Biochemist: How does a binder hold a largely helical surface where small alanines lie among charges of both signs? That is the problem at this site on 3-methyl-2-oxobutanoate hydroxymethyltransferase from Neisseria meningitidis.

The target is: MITVNTLQKMKAAGEKIAMLTAYESSFAALMDDAGVDVLLVGDSLGMAVQGRQSTLPVSLRDMCYHTECVARGAKNAMIVSDLPFGAYQQSKEQAFAAAAELMAAGAHMVKLEGGVWMAETTEFLQMRGIPVCAHIGLTPQSVFAFGGYKVQGRGGKAQALLNDAKAHDDAGAAVVLMECVPAELAKKVTESVSCPTIGIGAGVDCDGQVLVMHDMLGIFPGKTAKFVKNFMQGQSSIQAAVRAYVAEVKAKTFPAAEHIFAD

The starting nanobody is: QVQLQESGGGLVQPGGSLRLSCAASGDTFSIKRVGWYRQSPGKQRELVATITNKDRADHVYSVKGRFTISRENAKNAWYLQMNSLKPEDTGVYYCHAISRGQGSSWGQGTQVTVSS

Computed backbone of the complex, before any changes:
């Protein structure tokens, strides 16, 4: 069983955390058997499963449904579920009510998006027994405020990202997740916080990696990001592709230079 | 901590065979997965084959049917049998072990050269 304590031990030992999104029982079982450490029930289902143009329409009911599906398939992997847009940003009390529903549906941890301004909510949840994965950098639920999907933490904004990570770590976050952050900055964040870091588009020096299942299997019909490797290339089955992902994350051969952002 | 030592590389003609060995020492009971990787000059290390502690073996498509990964529990050893070798198989071959609670370990590599 992968627990918060297991993830801390993995960071201390230098064993990289392999994380993938999952949305239903068959892929959850497949990924668990392949040795994936953490399954993310991501609000990315809005785009990858529901065919929507953003994650914003995904409801708490959708997230609970998919969390239950994944929980029936996974035996060993930790389950992290996204708090969806509009279910938690208003107050820490709102966040707790939504998080409690996800935990009841089978999640072991919830993921929320936001920097320093969300640290109080992280602390509130952690103190009440709900582990938090704090998602900083590119936060898809803020896509319209950013004006698109852009690399975060370049130049003069690097200190703000470091402050975001530290605030969540001080608040007791179980994990800090960085999306689309320059690899050198992500390394600095990882070295400065006690909790494990997980990256997507943040370079090899994070304590773990995450990808969207549909991207890494080459089945997403839309445009895919620079940080995506298609693990079906060179493999003869889906099971082999997922086992290759786990192997390459832990061997530090993924992400490679072509999958990272420079400062 | 786990230490790994590869052996069995060498010079071979196209169509020939080699058997690589990876011997593990140290805390070998924690090893969950071993992979063989190769590195051609000027390229990054690439995965060739993996095997789990439940004997689930996977081979990348370019070597499937020609290479076979295996293990011998009694000797704490893993093997890569390489048949029908081609010039593009030339490179340094590394074994890599993933150990729960101890991180991961690489061997120093063994050179395989396929040329006439």
């Amino acid at each position: 069983m992968i627990t918060v304590n297991t993830l801390q031990k993995m960071k201390a030992a230098g064993e990289k955390i392999a994380m993938l999104t999952a949305y239903e029982s068959s892929f959850a079982a497949l990924m668990d058997d392949a040795g994936v450490d953490v399954l993310l029930v991501g609000d990315s289902l809005g785009m990858a499963v529901q065919g929507r143009q953003s994650t914003l329409p995904v409801s708490l009911r959708d997230m609970c449904y998919h969390t239950e599906c994944v929980a029936r398939g996974a035996k060993n992997a930790m389950i992290v579920s996204d708090l969806p847009f509009g279910a938690y940003q208003q107050s820490k009390e709102q966040a707790f009510a939504a998080a409690a529903e996800l935990m009841a549906a089978g999640a072991h941890m919830v993921k929320l998006e936001g920097g320093v301004w969300m640290a109080e909510t992280t602390e509130f949840l952690q103190m009440r027994g709900i582990p938090v994965c704090a998602h900083i950098g590119l936060t898809p639920q803020s896509v319209f405020a950013f004006g698109g999907y852009k690399v975060q933490g370049r130049g003069g904004k690097a200190q703000a990202l470091l402050n975001d990570a530290k605030a969540h770590d001080d608040a007791g976050a179980a994990v800090v997740l960085m999306e689309c952050v320059p690899a050198e900055l992500a390394k600095k964040v990882t070295e400065s916080v006690s909790c494990p870091t997980i990256g997507i588009g943040a370079g090899v020096d994070c304590d773990g990696q995450v990808l969207v299942m549909h991207d890494m299997l080459g089945i997403f019909p839309g445009k895919t990001a620079k940080f995506v490797k298609n693990f079906m290339q060179g493999q003869s089955s889906i099971q082999a592709a997922v086992r290759a992902y786990v192997a390459e994350v832990k061997a530090k051969t993924f992400p490679a230079a072509e999958h990272i952002f420079a400062d | 901590q786990v230490q790994l030592q590869e052996s069995g590389g060498g010079l071979v003609q196209p169509g020939g065979s080699l058997r690589l060995s990876c011997a593990a020492s140290g805390d070998t009971f924690s090893i969950k997965r071993v992979g063989w990787y190769r590195q051609s000059p000027g390229k990054q290390r690439e995965l060739v084959a993996t095997i789990t502690n439940k004997d689930r073996a996977d081979h990348v498509y370019s070597v499937k049917g020609r290479f076979t990964i295996s293990r011998e529990n009694a000797k704490n050893a893993w093997y890569l049998q390489m048949n029908s070798l081609k010039p593009e198989d030339t490179g340094v071959y590394y074994c890599h072990a993933i150990s729960r609670g101890q991180g991961s370990s690489w061997g120093q590599g063994t050179q395989v050269t396929v040329s006439s």

Structural biologist: Every structure and outcome here is computed, not measured. Numbering runs sequentially along each chain, without an antibody scheme.

The binder's framework residues Y37, L47, H96 and W106, with I98 of CDR3, cover the target from A244 to T253. In CDR2, R56 and D58 form salt bridges with target D33 and R243, while CDR3 reaches target E15 and D37. Each design is compared with the parent, meaning the best design so far.

Biochemist: Give a verdict on R100->N in CDR3: tighter, looser or the same binding?

Structural biologist: Far looser, by prediction, so the parent stays. R100 bridges target E15 and D37, despite lying near the like charge of target K250. With asparagine, no reliable complex emerges. A short, neutral amide presumably cannot replace a long cation between those carboxylates.

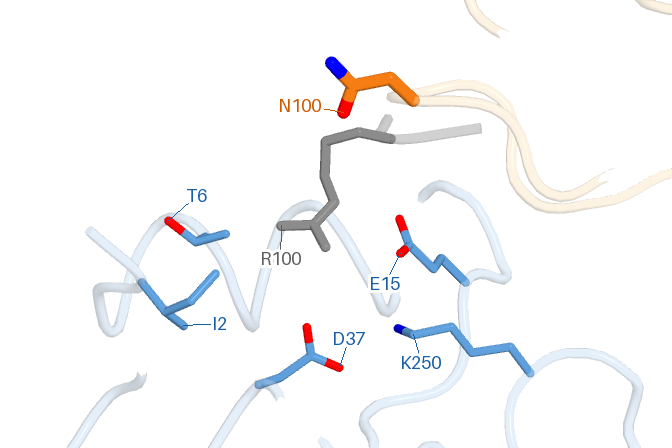
R100->N near target E15, D37 and K250, with the old side chain gray, the new one orange and target residues blue. Dashes in these pictures mark polar contacts in a single prediction; the description keeps to bonds found in a majority of the models.

Biochemist: Would R56->N/S99->A bind less well than the parent?

Structural biologist: No, it is predicted to bind better, and it becomes the parent. In CDR2, R56 gives up its salt bridge with target D33, N56 rests against target R243, and binder K54 now pairs with D33. In CDR3, position 99 only grazes target E15 either way. Removing a cation near R243 while keeping a partner for D33 may help, but neither substitution can be credited alone.

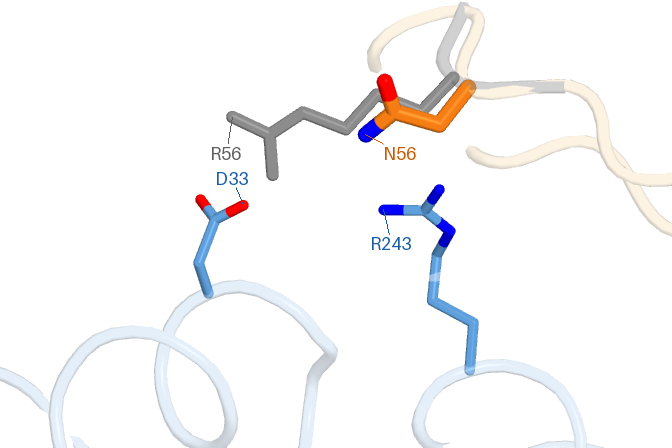
R56->N with target D33 and R243.

Biochemist: Tell me whether Q102->S in CDR3 affects binding.

Structural biologist: It doesn't appear to in the predictions, and we keep the parent. Glutamine and serine both just brush target A13, so there is probably little to lose by shortening this side chain.

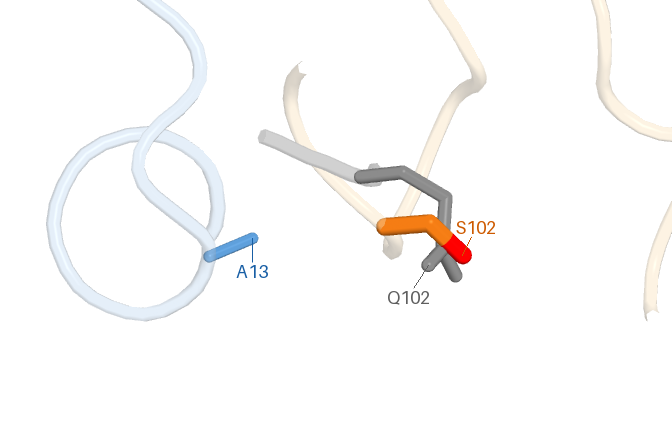
Q102->S beside target A13.

Biochemist: Does T52->W/G101->R tend to improve or spoil binding?

Structural biologist: It spoils predicted binding badly, and the parent stands. T52 in CDR2 lightly touches target R243, and G101 in CDR3 skims target A13 and E15. The variant has no dependable placement. Tryptophan might crowd the helix, or arginine might disturb the loop, but we cannot tell which is responsible.

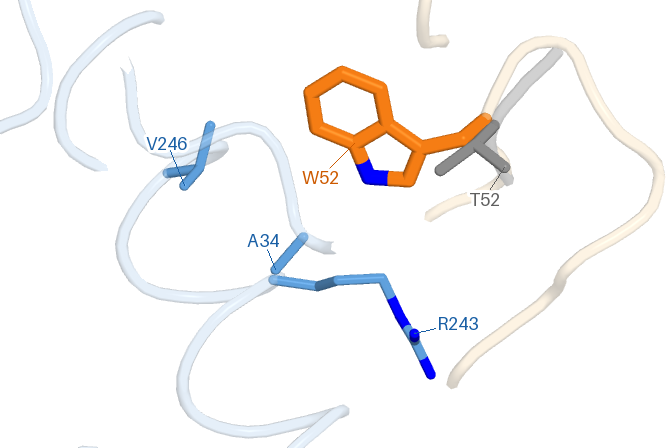
T52->W near target A34, R243 and V246, with the variant laid onto the parent's pose.

Biochemist: Your verdict on G103->R, also in CDR3?

Structural biologist: Much looser in the model, so it is dropped. G103 lies lightly along target A13, G14 and E15, and the arginine variant cannot be placed with confidence. The nearby glutamate might seem to invite a cation, but the loop may need glycine's small size or backbone freedom.

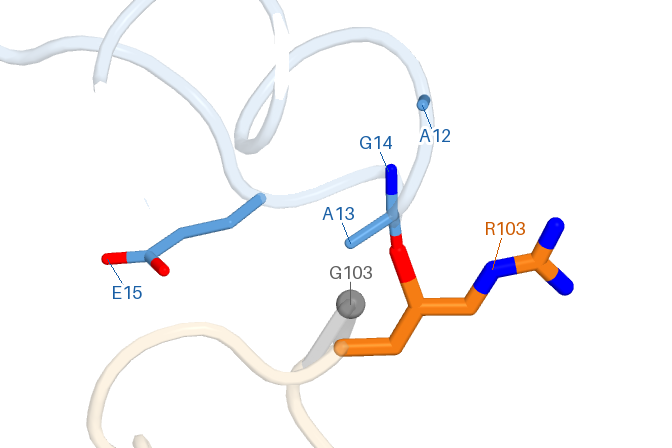
G103->R alongside target A12, A13, G14 and E15.

Biochemist: Would R33->F in CDR1 bind less well?

Structural biologist: Yes, far less well by prediction, and the parent is unchanged. Binder R33 makes only glancing contact with target A34, G35 and V246 in this parent. Phenylalanine leans on target R243 and V246, but binder W106 loses contact with target T253. The rigid ring may gain local contact by shifting the binder elsewhere.

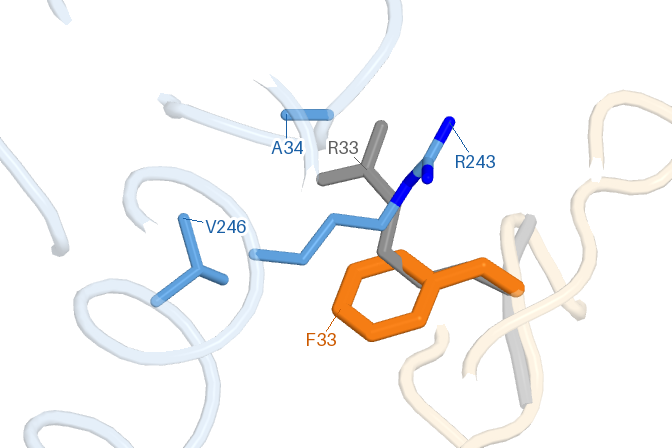
R33->F near target A34, R243 and V246, with the parent laid onto the new pose.

Biochemist: Tell me whether R33->K makes a difference.

Structural biologist: It seems to: computed binding weakens sharply, so arginine stays. Its light contacts with target A34, G35 and V246 give way to an uncertain complex, and they don't explain so large a loss. Positive charge alone is apparently not enough here.

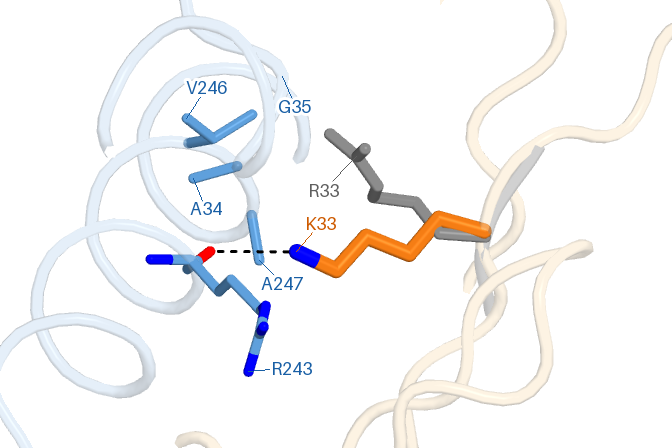
R33->K among target A34, G35, R243, V246 and A247.

Biochemist: Does S104->M in CDR3 help or harm binding?

Structural biologist: It harms predicted binding greatly and is not kept. Serine just reaches target K250, and methionine leaves no credible pose. A longer, nonpolar side chain may fit poorly at this charged edge, though the contacts don't establish that.

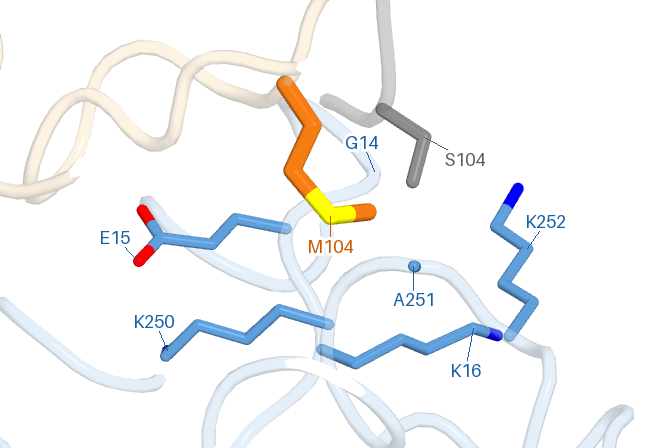
S104->M near target E15, K16, K250 and K252.

Biochemist: Tighter, looser or the same for D58->R in CDR2?

Structural biologist: Far looser, as modelled, so we retain D58. It sits against target A240 and forms a salt bridge with target R243. The variant finds no convincing position, plausibly because reversing the charge turns attraction into repulsion and adds bulk beside the helix.

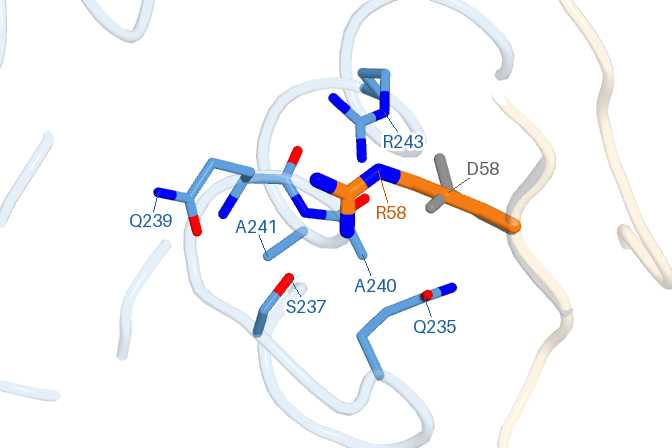
D58->R near target A240 and R243, with the variant laid onto the parent's pose.

Biochemist: Would N56->S bind less well than the parent?

Structural biologist: Yes, the prediction is much weaker binding, and N56 stays. Asparagine lies against target R243, whereas serine hardly reaches it, and the bridge from binder K54 to target D33 disappears. Serine may be too short to support this part of CDR2.

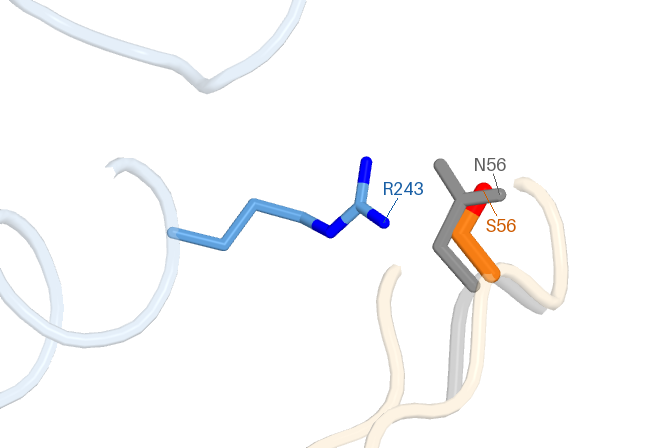
N56->S beside target R243.

Biochemist: And does N56->E affect binding?

Structural biologist: It doesn't appear to in the model, so the parent remains. Glutamate turns asparagine's contact with target R243 into a salt bridge, but also brings negative charge close to target D33. Attraction and repulsion may roughly cancel.

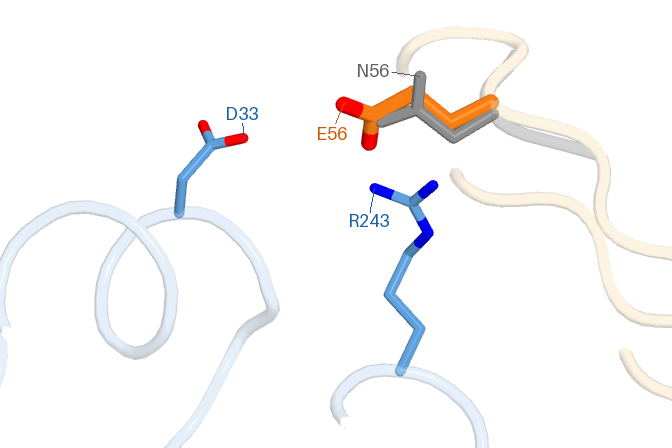
N56->E with target D33 and R243.

Biochemist: Does G101->F tend to improve or spoil binding?

Structural biologist: It improves predicted binding, giving a new parent. Glycine only skims target A13 and E15. Phenylalanine settles against target T6, K9 and M10, and its backbone hydrogen-bonds to E15. The ring probably buries a helical patch that glycine leaves uncovered, since methionine, threonine's methyl and lysine's hydrocarbon stem all suit an aromatic neighbour.

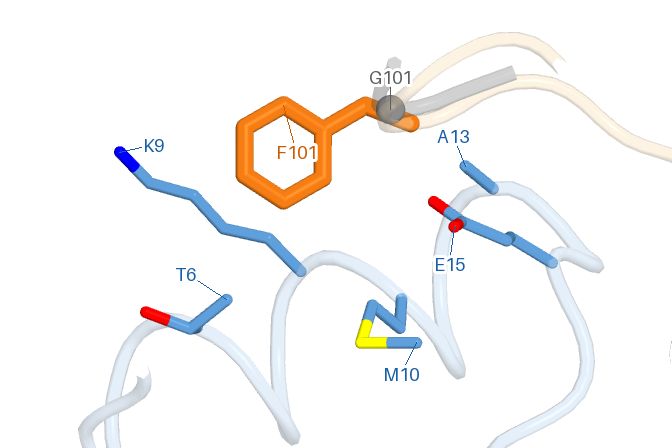
G101->F with target T6, K9, M10, A13 and E15.

Biochemist: What is the verdict on R33->M?

Structural biologist: Tighter, by prediction, and this becomes the parent. In the F101 background, binder R33 hydrogen-bonds to the backbone of target A34. Methionine trades that for contact with target R243 and A247, and binder R100 also nestles against target E15.

An uncharged, flexible chain may fit beside R243 without lysine's repulsion or phenylalanine's rigid bulk, while arginine may partly offset its charge by hydrogen bonding. The lysine and phenylalanine designs have an earlier parent, though, so the comparison is imperfect.

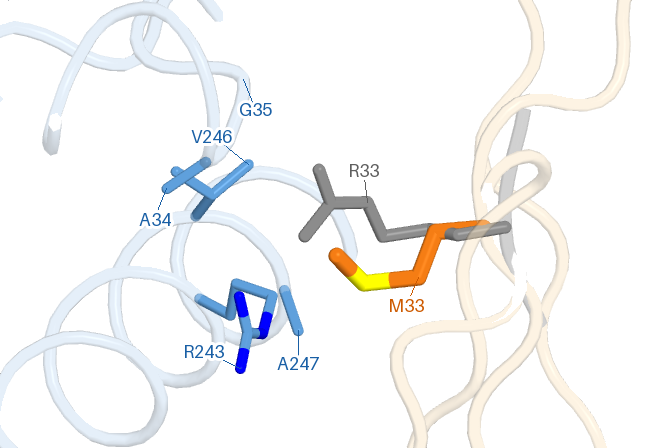
R33->M among target A34, G35, R243, V246 and A247.

Biochemist: Would F101->Y bind less well?

Structural biologist: No, about as well in the predictions, and F101 is retained. Tyrosine keeps the contacts with target T6, K9 and M10 and the backbone hydrogen bond to E15, while binder R100 gains contact with M10. The shared ring seems to do the work, with no evident benefit from the hydroxyl.

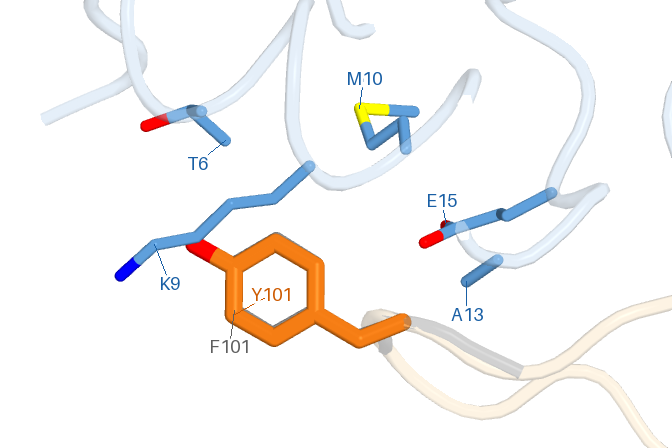
F101->Y with target T6, K9, M10, A13 and E15.

Biochemist: Tell me whether D58->Q affects binding.

Structural biologist: It seems to: predicted binding weakens, and the parent stays. Glutamine still lies against target A240 and touches R243, but the salt bridge is gone, as is the one between binder K54 and target D33. Binder T50 and the N56 backbone gain hydrogen bonds to R243, apparently without making up the loss. Alongside the larger loss with arginine, this suggests that negative charge matters at 58.

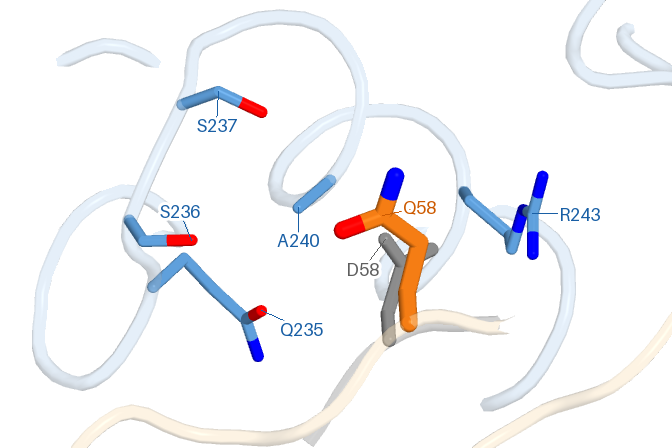
D58->Q near target S236, A240 and R243.

Biochemist: Which design is best overall?

Structural biologist: The one carrying R33->M/R56->N/S99->A/G101->F. It is predicted to bind far better than the start, with a confidently modelled interface.

Its sequence is: QVQLQESGGGLVQPGGSLRLSCAASGDTFSIKMVGWYRQSPGKQRELVATITNKDNADHVYSVKGRFTISRENAKNAWYLQMNSLKPEDTGVYYCHAIARFQGSSWGQGTQVTVSS

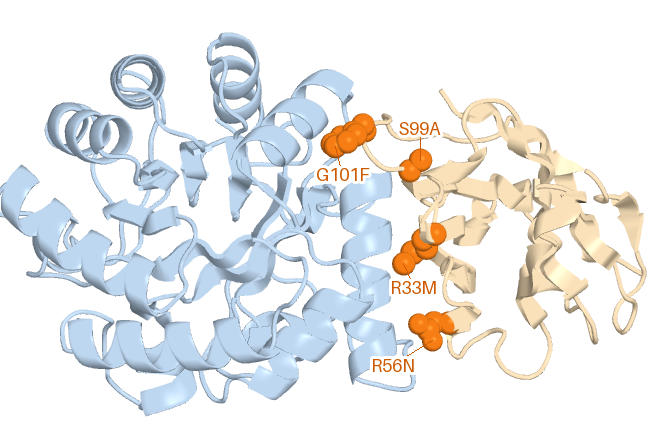
The whole final complex, with the target pale blue, the binder pale orange and side chains that differ from the start as orange spheres.

Biochemist: So what does this target want from a binder?

Structural biologist: The predictions favor complementary charges with well-fitted nonpolar contacts. Keep binder R100 for target E15 and D37, and D58 for target R243. Binder K54 pairs with target D33, though its importance is only inferred. Position 101 favors phenylalanine or tyrosine against target T6, K9 and M10. Position 33 favors flexible, neutral methionine beside target R243 and A247. Asparagine or glutamate serves at 56, and 102 tolerates glutamine or serine.

Binder Y37, L47, H96, I98 and W106 cover the target from A244 to T253, while Y61 and K64 hold its G234 to S236 loop. No design varies these, so their roles rest on modelled contacts alone.

The predictions argue against neutralizing 100, neutralizing or reversing the charge at 58, serine at 56, lysine or phenylalanine at 33, and the pair T52->W/G101->R. They also favor keeping G103, whose backbone hydrogen-bonds to target A13 in the final model, and S104 small. A light contact does not always mean there is room for a larger side chain.